# Mutating a minibinder against axonemal dynein light chain 1

The starting design was an 85-residue minibinder modeled against axonemal dynein light chain 1 from Bilateria.

Target sequence: MAEATTIKGALARGEEKTGQKPSEARAIRLYAQIPPVEKMDASLSTLSNCEKLSLTTNCIEKTANLNDLKTLRILSLGRNNTNNLNELEVVGDTLEELWIPYNFTEKLKGTHVMKKLKILYMSNNLVKDG

Starting design: GKIILEAIRLALGIYIFSNGGQEIIVVASKDEDEAWEMSTEEKYEKAKKLHKSPPITYEFDNEDDMYDFIAGLMEKEEEALEELQ

Here is the predicted structure of the unmutated complex.
């Protein structure tokens, strides 16, 4: 069975390639990993300066480990397997853009607590077919 | 109580939705790369300058129904965008 890419491993590879530490990066793009990321692991908590985070086109089912991303303004979770976005409330004070197209859950409520949200990217959600 | 949603279509695949004073631009988009480098403020202001349809007001019994409506509306926009090219 092929092992899923971990966020910790992907961040380490990015650091080797660019020389930039994840904790210092303002933008992190981990979309379309091969093999896909399945879990939002605790290494996300090291992204203390991250303003833009993309995990688009992976196989993530549960959002987690976002509460330490105090500077997060843009989050992309498009084309994943998420059905619950409750953890997004923890970044609601800073989030300005949310990308959640494709196979999205019915759990869009809570976006109204994101007082700074200006742009929402979405399409092909499952909730309307219900 | 009823939830009130005002919708304004700015362009194919782009709407402004307003609920209780908060205004959010919703975009049917699949291409993150084109938007990644532009700031949120630049995207917001650029979209606000687009041609606007007259606003339409909708009512819902709860937030879940409102979000379902928004999602369905944007899915139709995406279908139209794909068929355009």
């Amino acid at each position: 069975m092929a092992e899923a890419t971990t966020i910790k491993g992907a961040l380490a590879r990015g650091e080797e390639k660019t020389g930039q530490k994840p904790s210092e990066a303002r933008a992190i793009r981990l979309y379309a990993q091969i093999p896909p990321v399945e879990k939002m692991d605790a290494s996300l908590s090291t992204l203390s300066n991250c303003e833009k985070l993309s995990l688009t086109t992976n196989c993530i089912e549960k959002t987690a480990n976002l509460n330490d991303l105090k500077t997060l303004r843009i989050l992309s979770l498009g084309r994943n397997n998420t059905n619950n976005l409750n953890e997004l409330e923890v970044v609601g004070d800073t989030l300005e853009e949310l990308w959640i197209p494709y196979n999205f859950t019915e759990k869009l409520k809570g976006t109204h607590v994101m007082k700074k949200l200006k742009i929402l990217y979405m399409s092909n959600n499952l909730v309307k077919d219900g | 109580g009823k939830i009130i949603l005002e919708a304004i279509r700015l362009a194919l695949g782009i709407y402004i939705f307003s609920n209780g004073g908060q205004e959010i631009i919703v975009v049917a988009s699949k291409d993150e790369d084109e938007a990644w480098e532009m700031s949120t403020e630049e995207k917001y202001e650029k979209a606000k300058k687009l041609h606007k349809s007259p606003p339409i007001t909708y009512e819902f019994d709860n937030e879940d129904d409102m979000y379902d409506f928004i999602a369905g509306l944007m899915e139709k926009e995406e279908e139209a965008l794909e068929e355009l090219q």

The binder's third strand paired with the target's K118–M122 stretch through backbone hydrogen bonds at I25 and V27. Its first helix lay across target R29, K52, S54 and W99, its second met target E97 and K118, and its third reached target L108, K109 and S123.

All structures and effects on binding here were computed, and none was tested by experiment. Each mutant was built on and compared with the running best, and its mutations were carried forward only where stated.

## 1. T40A

Binder T40, in the second helix, hydrogen-bonded to target E97 and touched K118 and I119. T40A was predicted to impair binding. Alanine touched only target E96, and losing the hydroxyl that bonded to E97 was the likely cost.

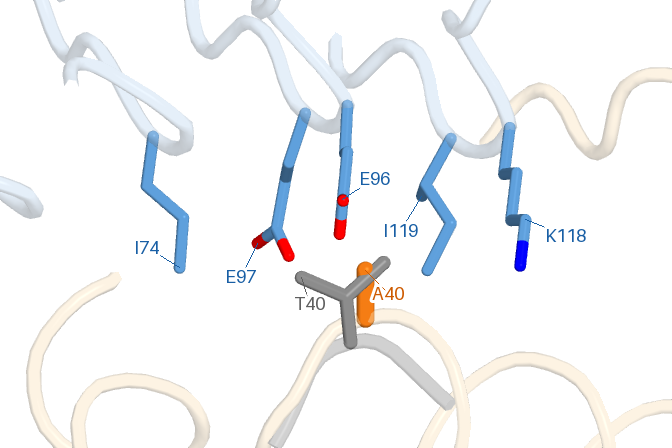
T40A near target E96, E97 and K118, with the old side chain gray, the new one orange and target residues blue. Throughout, dashed lines are the polar contacts of just the one model drawn; the text goes by what most predictions agree on, which may be fewer bonds.

## 2. K30V

Binder K30, in the loop after the third strand, only grazed target Y102. K30V was predicted to improve binding and became the running best. Valine rested against target Y121, and binder W36 gained contact with target I28 and L53. A compact hydrophobic group probably suited the tyrosine ring better than a flexible, charged lysine.

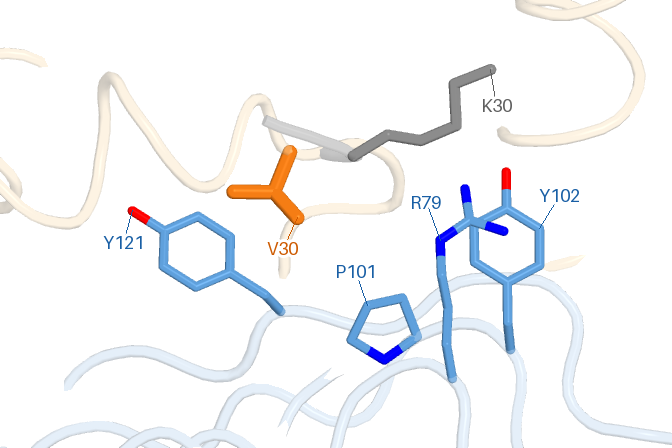
K30V with target P101, Y102 and Y121.

## 3. M74H

Binder M74, in the third helix, had no consistent target contact in the running best. Histidine there was predicted to impair binding severely. It touched target M122 and S123 and hydrogen-bonded to the M122 backbone, gains that did not explain the result.

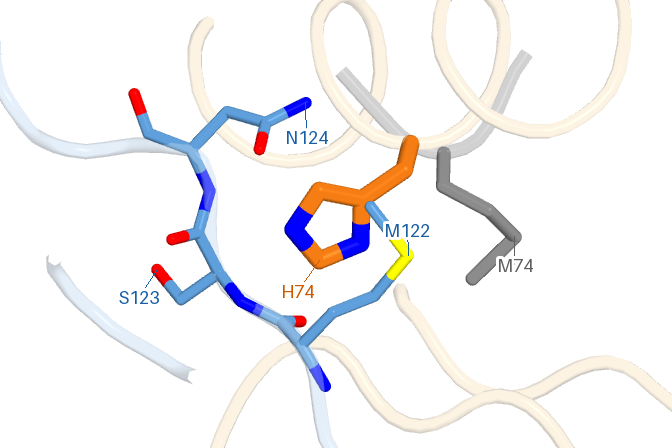
M74H beside target M122, S123 and N124.

## 4. I16K, Q22R, M74H

Binder Q22, in the third strand, hydrogen-bonded to the backbone of target M114, K115 and L117, while I16 and M74 made no lasting contact. Together, the mutations were predicted to impair binding. R22 bonded instead to the backbone of target T111 and M114, H74 again bonded to M122, and K16 made no regular contact. Since M74H was unfavorable alone, arginine's effect remained unclear.

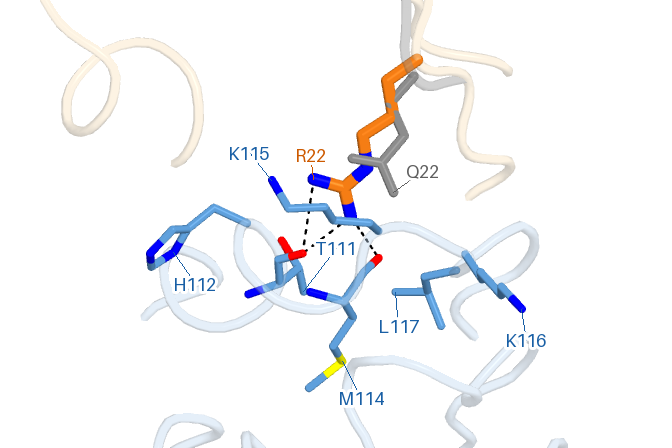
Q22R with target T111, M114, K115 and L117.

## 5. T40E

Binder T40 hydrogen-bonded to target E97 and touched K118. Glutamate in its place was predicted to impair binding. It formed a salt bridge with target R73 but sat close to the acidic E96 and E97. Repulsion and the lost hydrogen bond probably outweighed the new bridge.

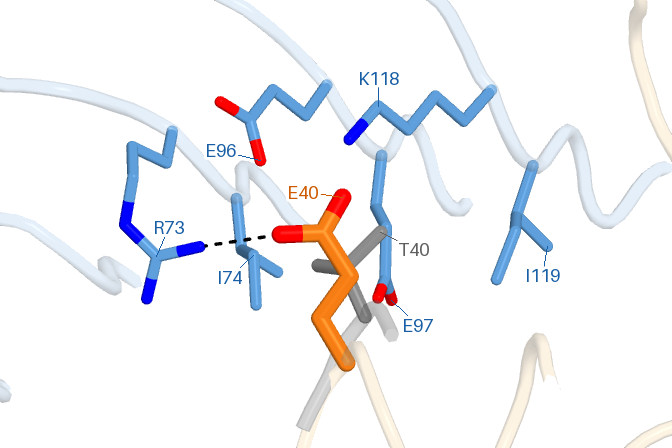
T40E among target R73, E96 and E97.

## 6. V30D, E32I, D33A

Binder V30 touched target Y121. In the binder's first helix, E32 hydrogen-bonded to target T56 and touched W99, while D33 bonded to target R29 and Y31. The combination was predicted to impair binding. D30 hydrogen-bonded to target Y102 and I32 met W99 and Y121, but the polar links to T56, R29 and Y31 vanished, plausibly costing more than was gained.

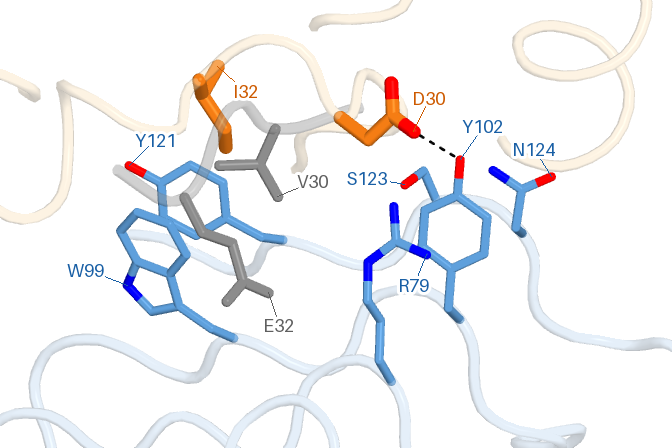
E32I and V30D near target W99, Y102 and Y121, with the old binder overlaid on the new pose.

## 7. E75R

Binder E75, in the third helix, had no persistent partner in the running best. E75R was predicted to leave binding about the same. Arginine reached target L126, a contact that apparently added little.

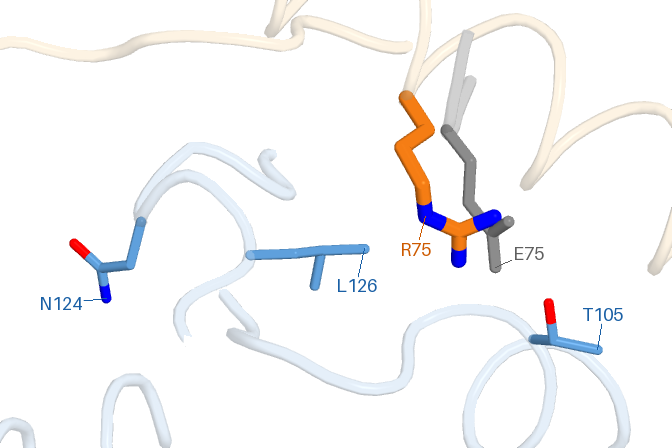
E75R with target T105, N124 and L126.

## 8. A28Y, Y44F, Y67I

The backbone of binder loop residue A28 hydrogen-bonded to target S123. Binder Y44 touched target K118, and binder Y67 lay against target L108 and K109. This mutant was predicted to impair binding greatly. The new residues kept those contacts, and I67 added target H112, but binder D64 lost its salt bridge to target K109 and binder I70 left target L108. The third helix may have sat less well, though no mutation was isolated.

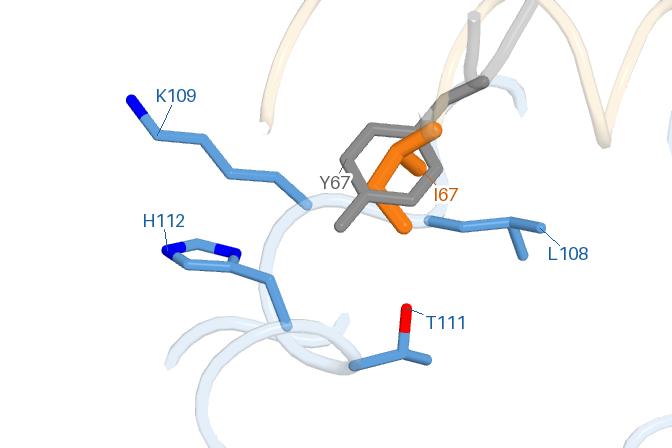
Y67I beside target L108, K109 and H112.

## 9. V26N, D64I, E78D

Binder V26, in the pairing strand, touched target L120 and M122. In the binder's third helix, D64 formed a salt bridge with target K109, and E78 met target S123 and N124. Impaired binding was predicted. N26 lost target M122, I64 merely brushed K107, and D78 kept both neighbors. A polar amide on a hydrophobic patch and the missing bridge could each have contributed.

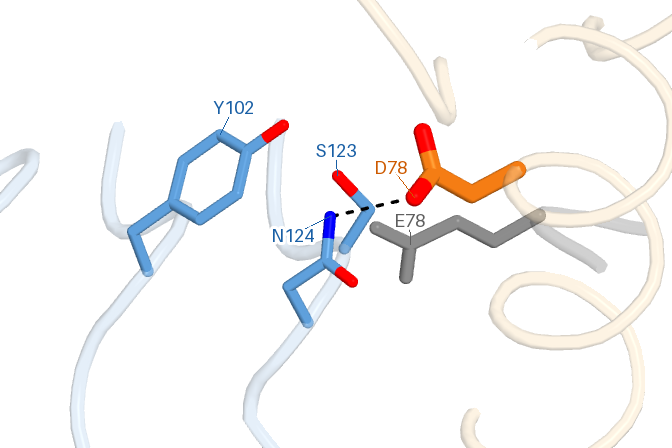
E78D near target Y102, S123 and N124.

## 10. E23D, A35L, S39F

Binder A35, in the first helix, sat against target W99. Binder E23 skimmed target L117 and K118, and binder S39 skimmed target E97. The set was predicted to impair binding sharply. The mutant could not be placed reliably on the target, so crowding by leucine and phenylalanine was only a conjecture.

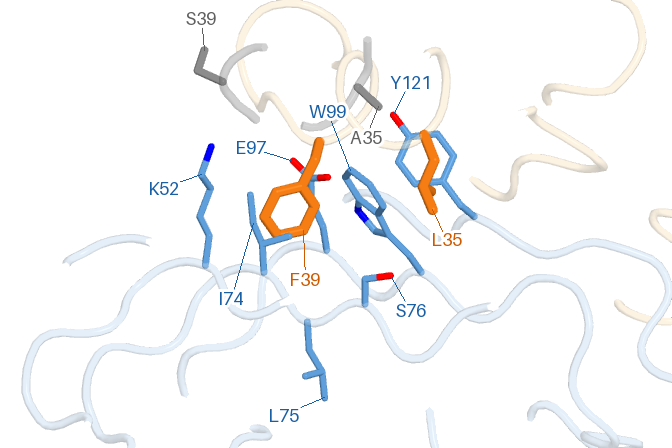
A35L and S39F near target E97, W99 and Y121, with the mutant overlaid on the earlier design's pose.

## 11. A35L, T40I, D64N

Binder A35 touched target W99, while binder T40 and D64 bonded to target E97 and K109, respectively. These mutations were predicted to impair binding. L35 added target Y121, and I40 touched R73, I74, E96 and E97, but the hydrogen bond and salt bridge were gone. Binder W36 also lost target I28 and L53. The added nonpolar contact apparently did not compensate.

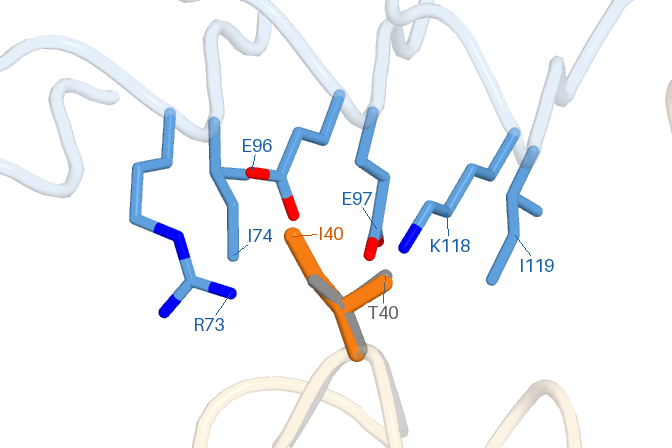
T40I with target R73, I74, E96 and E97.

## 12. D68M

Binder D68, in the third helix, lay just within reach of target K107. No appreciable change in binding was predicted for D68M. Methionine only grazed target E106, suggesting a peripheral position.

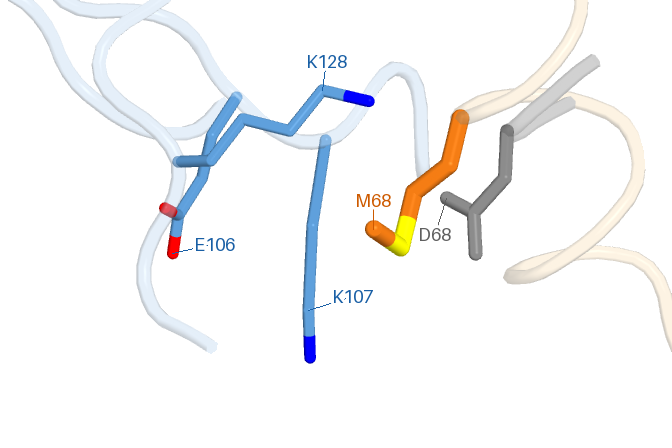
D68M near target E106, K107 and K128.

## 13. E32L

Binder E32 hydrogen-bonded to target T56 and leaned on W99. On its own, E32L was predicted to impair binding markedly. Leucine hardly reached target W99, and binder W36 lost target I28. As with isoleucine earlier, the T56 bond disappeared, suggesting that glutamate helped seat the first helix.

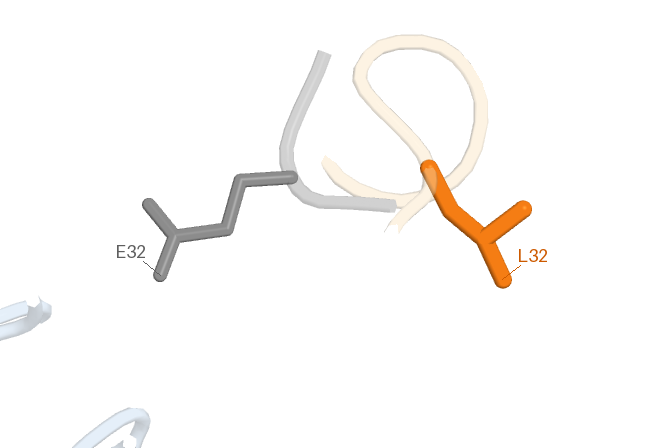
E32L with the old binder overlaid on the new pose and no target residue close enough to draw.

## 14. A28D, D33Y, T40V

Binder A28 bonded through its backbone to target S123, binder D33 to target R29 and Y31, and binder T40 to target E97. The trio was predicted to impair binding heavily. No dependable bound arrangement emerged. Removing the D33 carboxylate and T40 hydroxyl together may have loosened both helices.

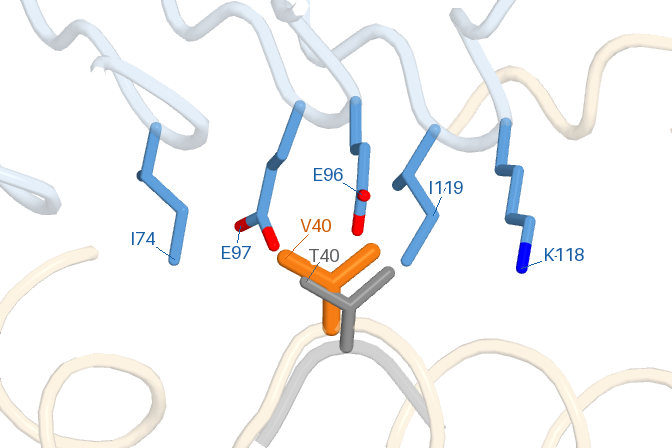
T40V with target E96, E97 and K118.

## 15. I25F, V26F, A28M

Binder I25 paired with the backbone of target K118 and L120, binder V26 touched target L120 and M122, and binder A28 bonded to target S123. Enlarging them was predicted to impair binding substantially. The backbone bonds survived, while F25 added target I119, F26 added L108, and M28 lay against S123. These contacts left the result unexplained.

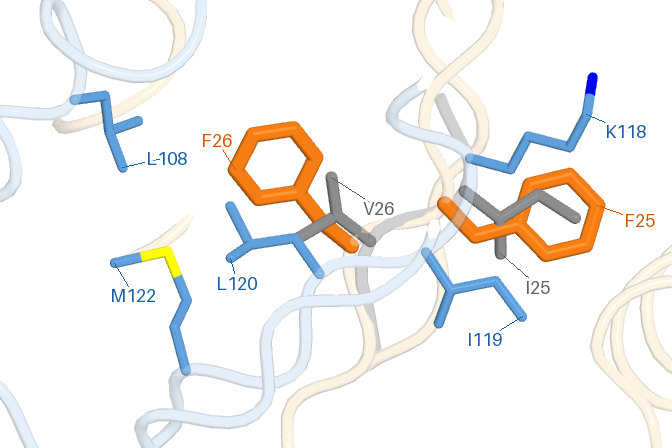
I25F and V26F with target L108, I119, L120 and M122.

## 16. I25Y, D33L, A35V

Binder I25 paired with target K118 and L120, binder D33 bonded to target R29 and Y31, and binder A35 touched target W99. Binding was predicted to be strongly impaired. The mutant's position on the target was uncertain. Added bulk or the removal of D33's charge might have been responsible.

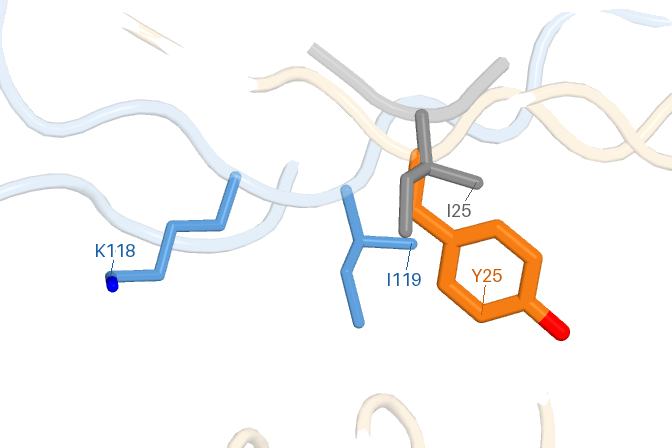
I25Y beside target K118 and I119.

## 17. A35R

Binder A35 rested on target W99. A35R was predicted to impair binding. Arginine still touched W99, and binder E32 gained a salt bridge to target R29, but E32's packing against target T56 was lost, as were binder W36's contact with target I28 and binder D64's bridge to target K109. The long side chain probably shifted the helix.

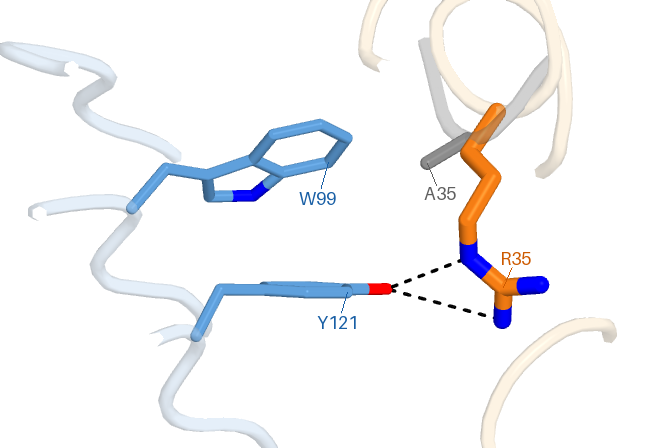
A35R with target W99 and Y121.

## 18. N19I, Y67F, D68A

Binder N19, in the second strand, had no regular target contact. Binder Y67 touched target L108 and K109, and binder D68 grazed target K107. The combination was predicted to improve binding and became the running best. F67 kept target L108, while I19 and A68 made no steady contact. Binder E63 gained a hydrogen bond to target H112, and binder D64 switched its salt bridge from target K109 to K107. The third helix may have settled more favorably, but no single mutation could be credited.

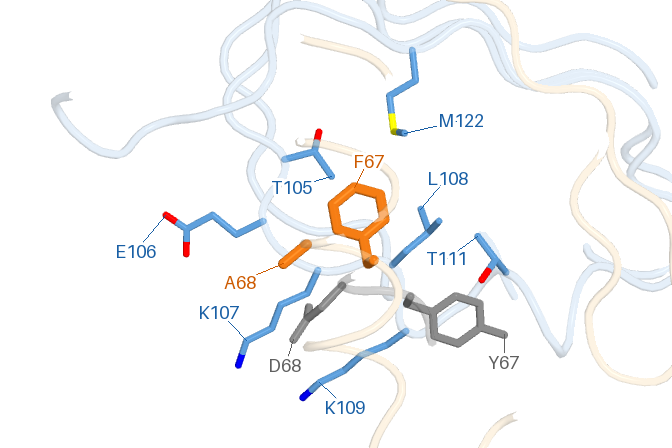
Y67F and D68A near target K107, L108 and K109.

## 19. E82L

Binder E82, near the C-terminus, made glancing contact with target Y102. With E82L, predicted binding was essentially unchanged. Leucine found no lasting partner, consistent with a position at the interface's edge.

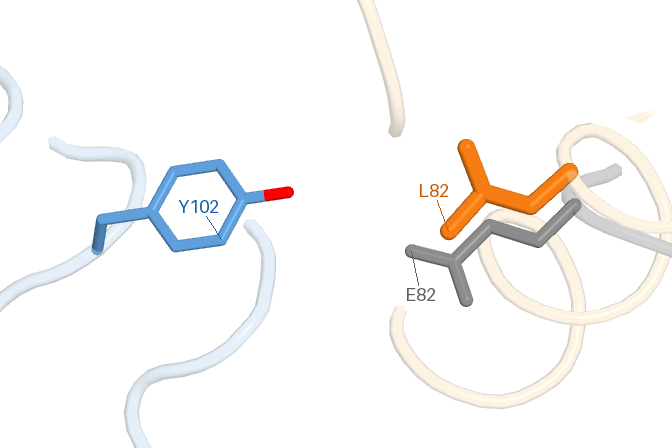
E82L near target Y102.

## The final design and what the target favored

The best design overall carried N19I, K30V, Y67F and D68A. It was predicted to improve binding greatly over the start, with a confidently modeled interface.

Final design: GKIILEAIRLALGIYIFSIGGQEIIVVASVDEDEAWEMSTEEKYEKAKKLHKSPPITYEFDNEDDMFAFIAGLMEKEEEALEELQ

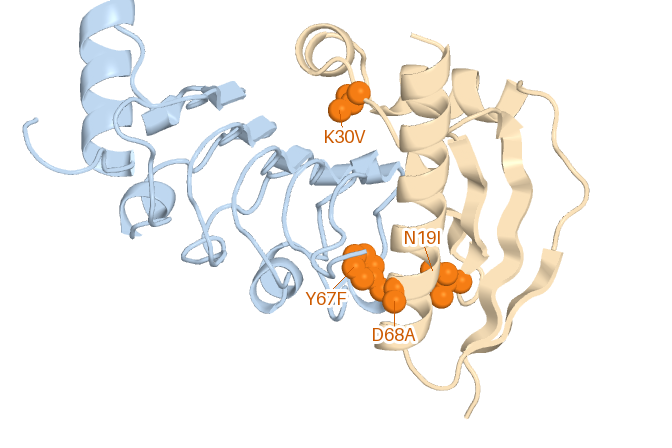
The final complex, with the target pale blue, the binder pale orange and side chains that differ from the start as orange spheres.

The predictions favored a binder strand paired with target K118–M122, with compact hydrophobic residues at binder positions 25–27 and Q22 bonding to the adjoining target loop. Valine at binder 30 suited target Y121, alanine at 35 suited target W99, and binder W36 covered the surface around target I28 and K52–S54.

The favored polar links joined binder E32 to target T56, binder T40 and K43 to target E97, binder D33 to target R29, and binder E41 to target K118. Single mutations supported only E32 and T40 directly. In the third helix, the best model placed binder F67 on target L108, E63 by target H112 and D64 by target K107, while single changes at binder 68, 75 and 82 mattered little.

The predictions disfavored leucine at binder 32, alanine or glutamate at 40, arginine at 35 and histidine at 74. Bulky residues at binder 25, 26 and 28 also fared poorly, though only combinations were tried. Added contacts often accompanied weaker predicted binding, so the models favored keeping the polar links and close fit over simply covering more surface.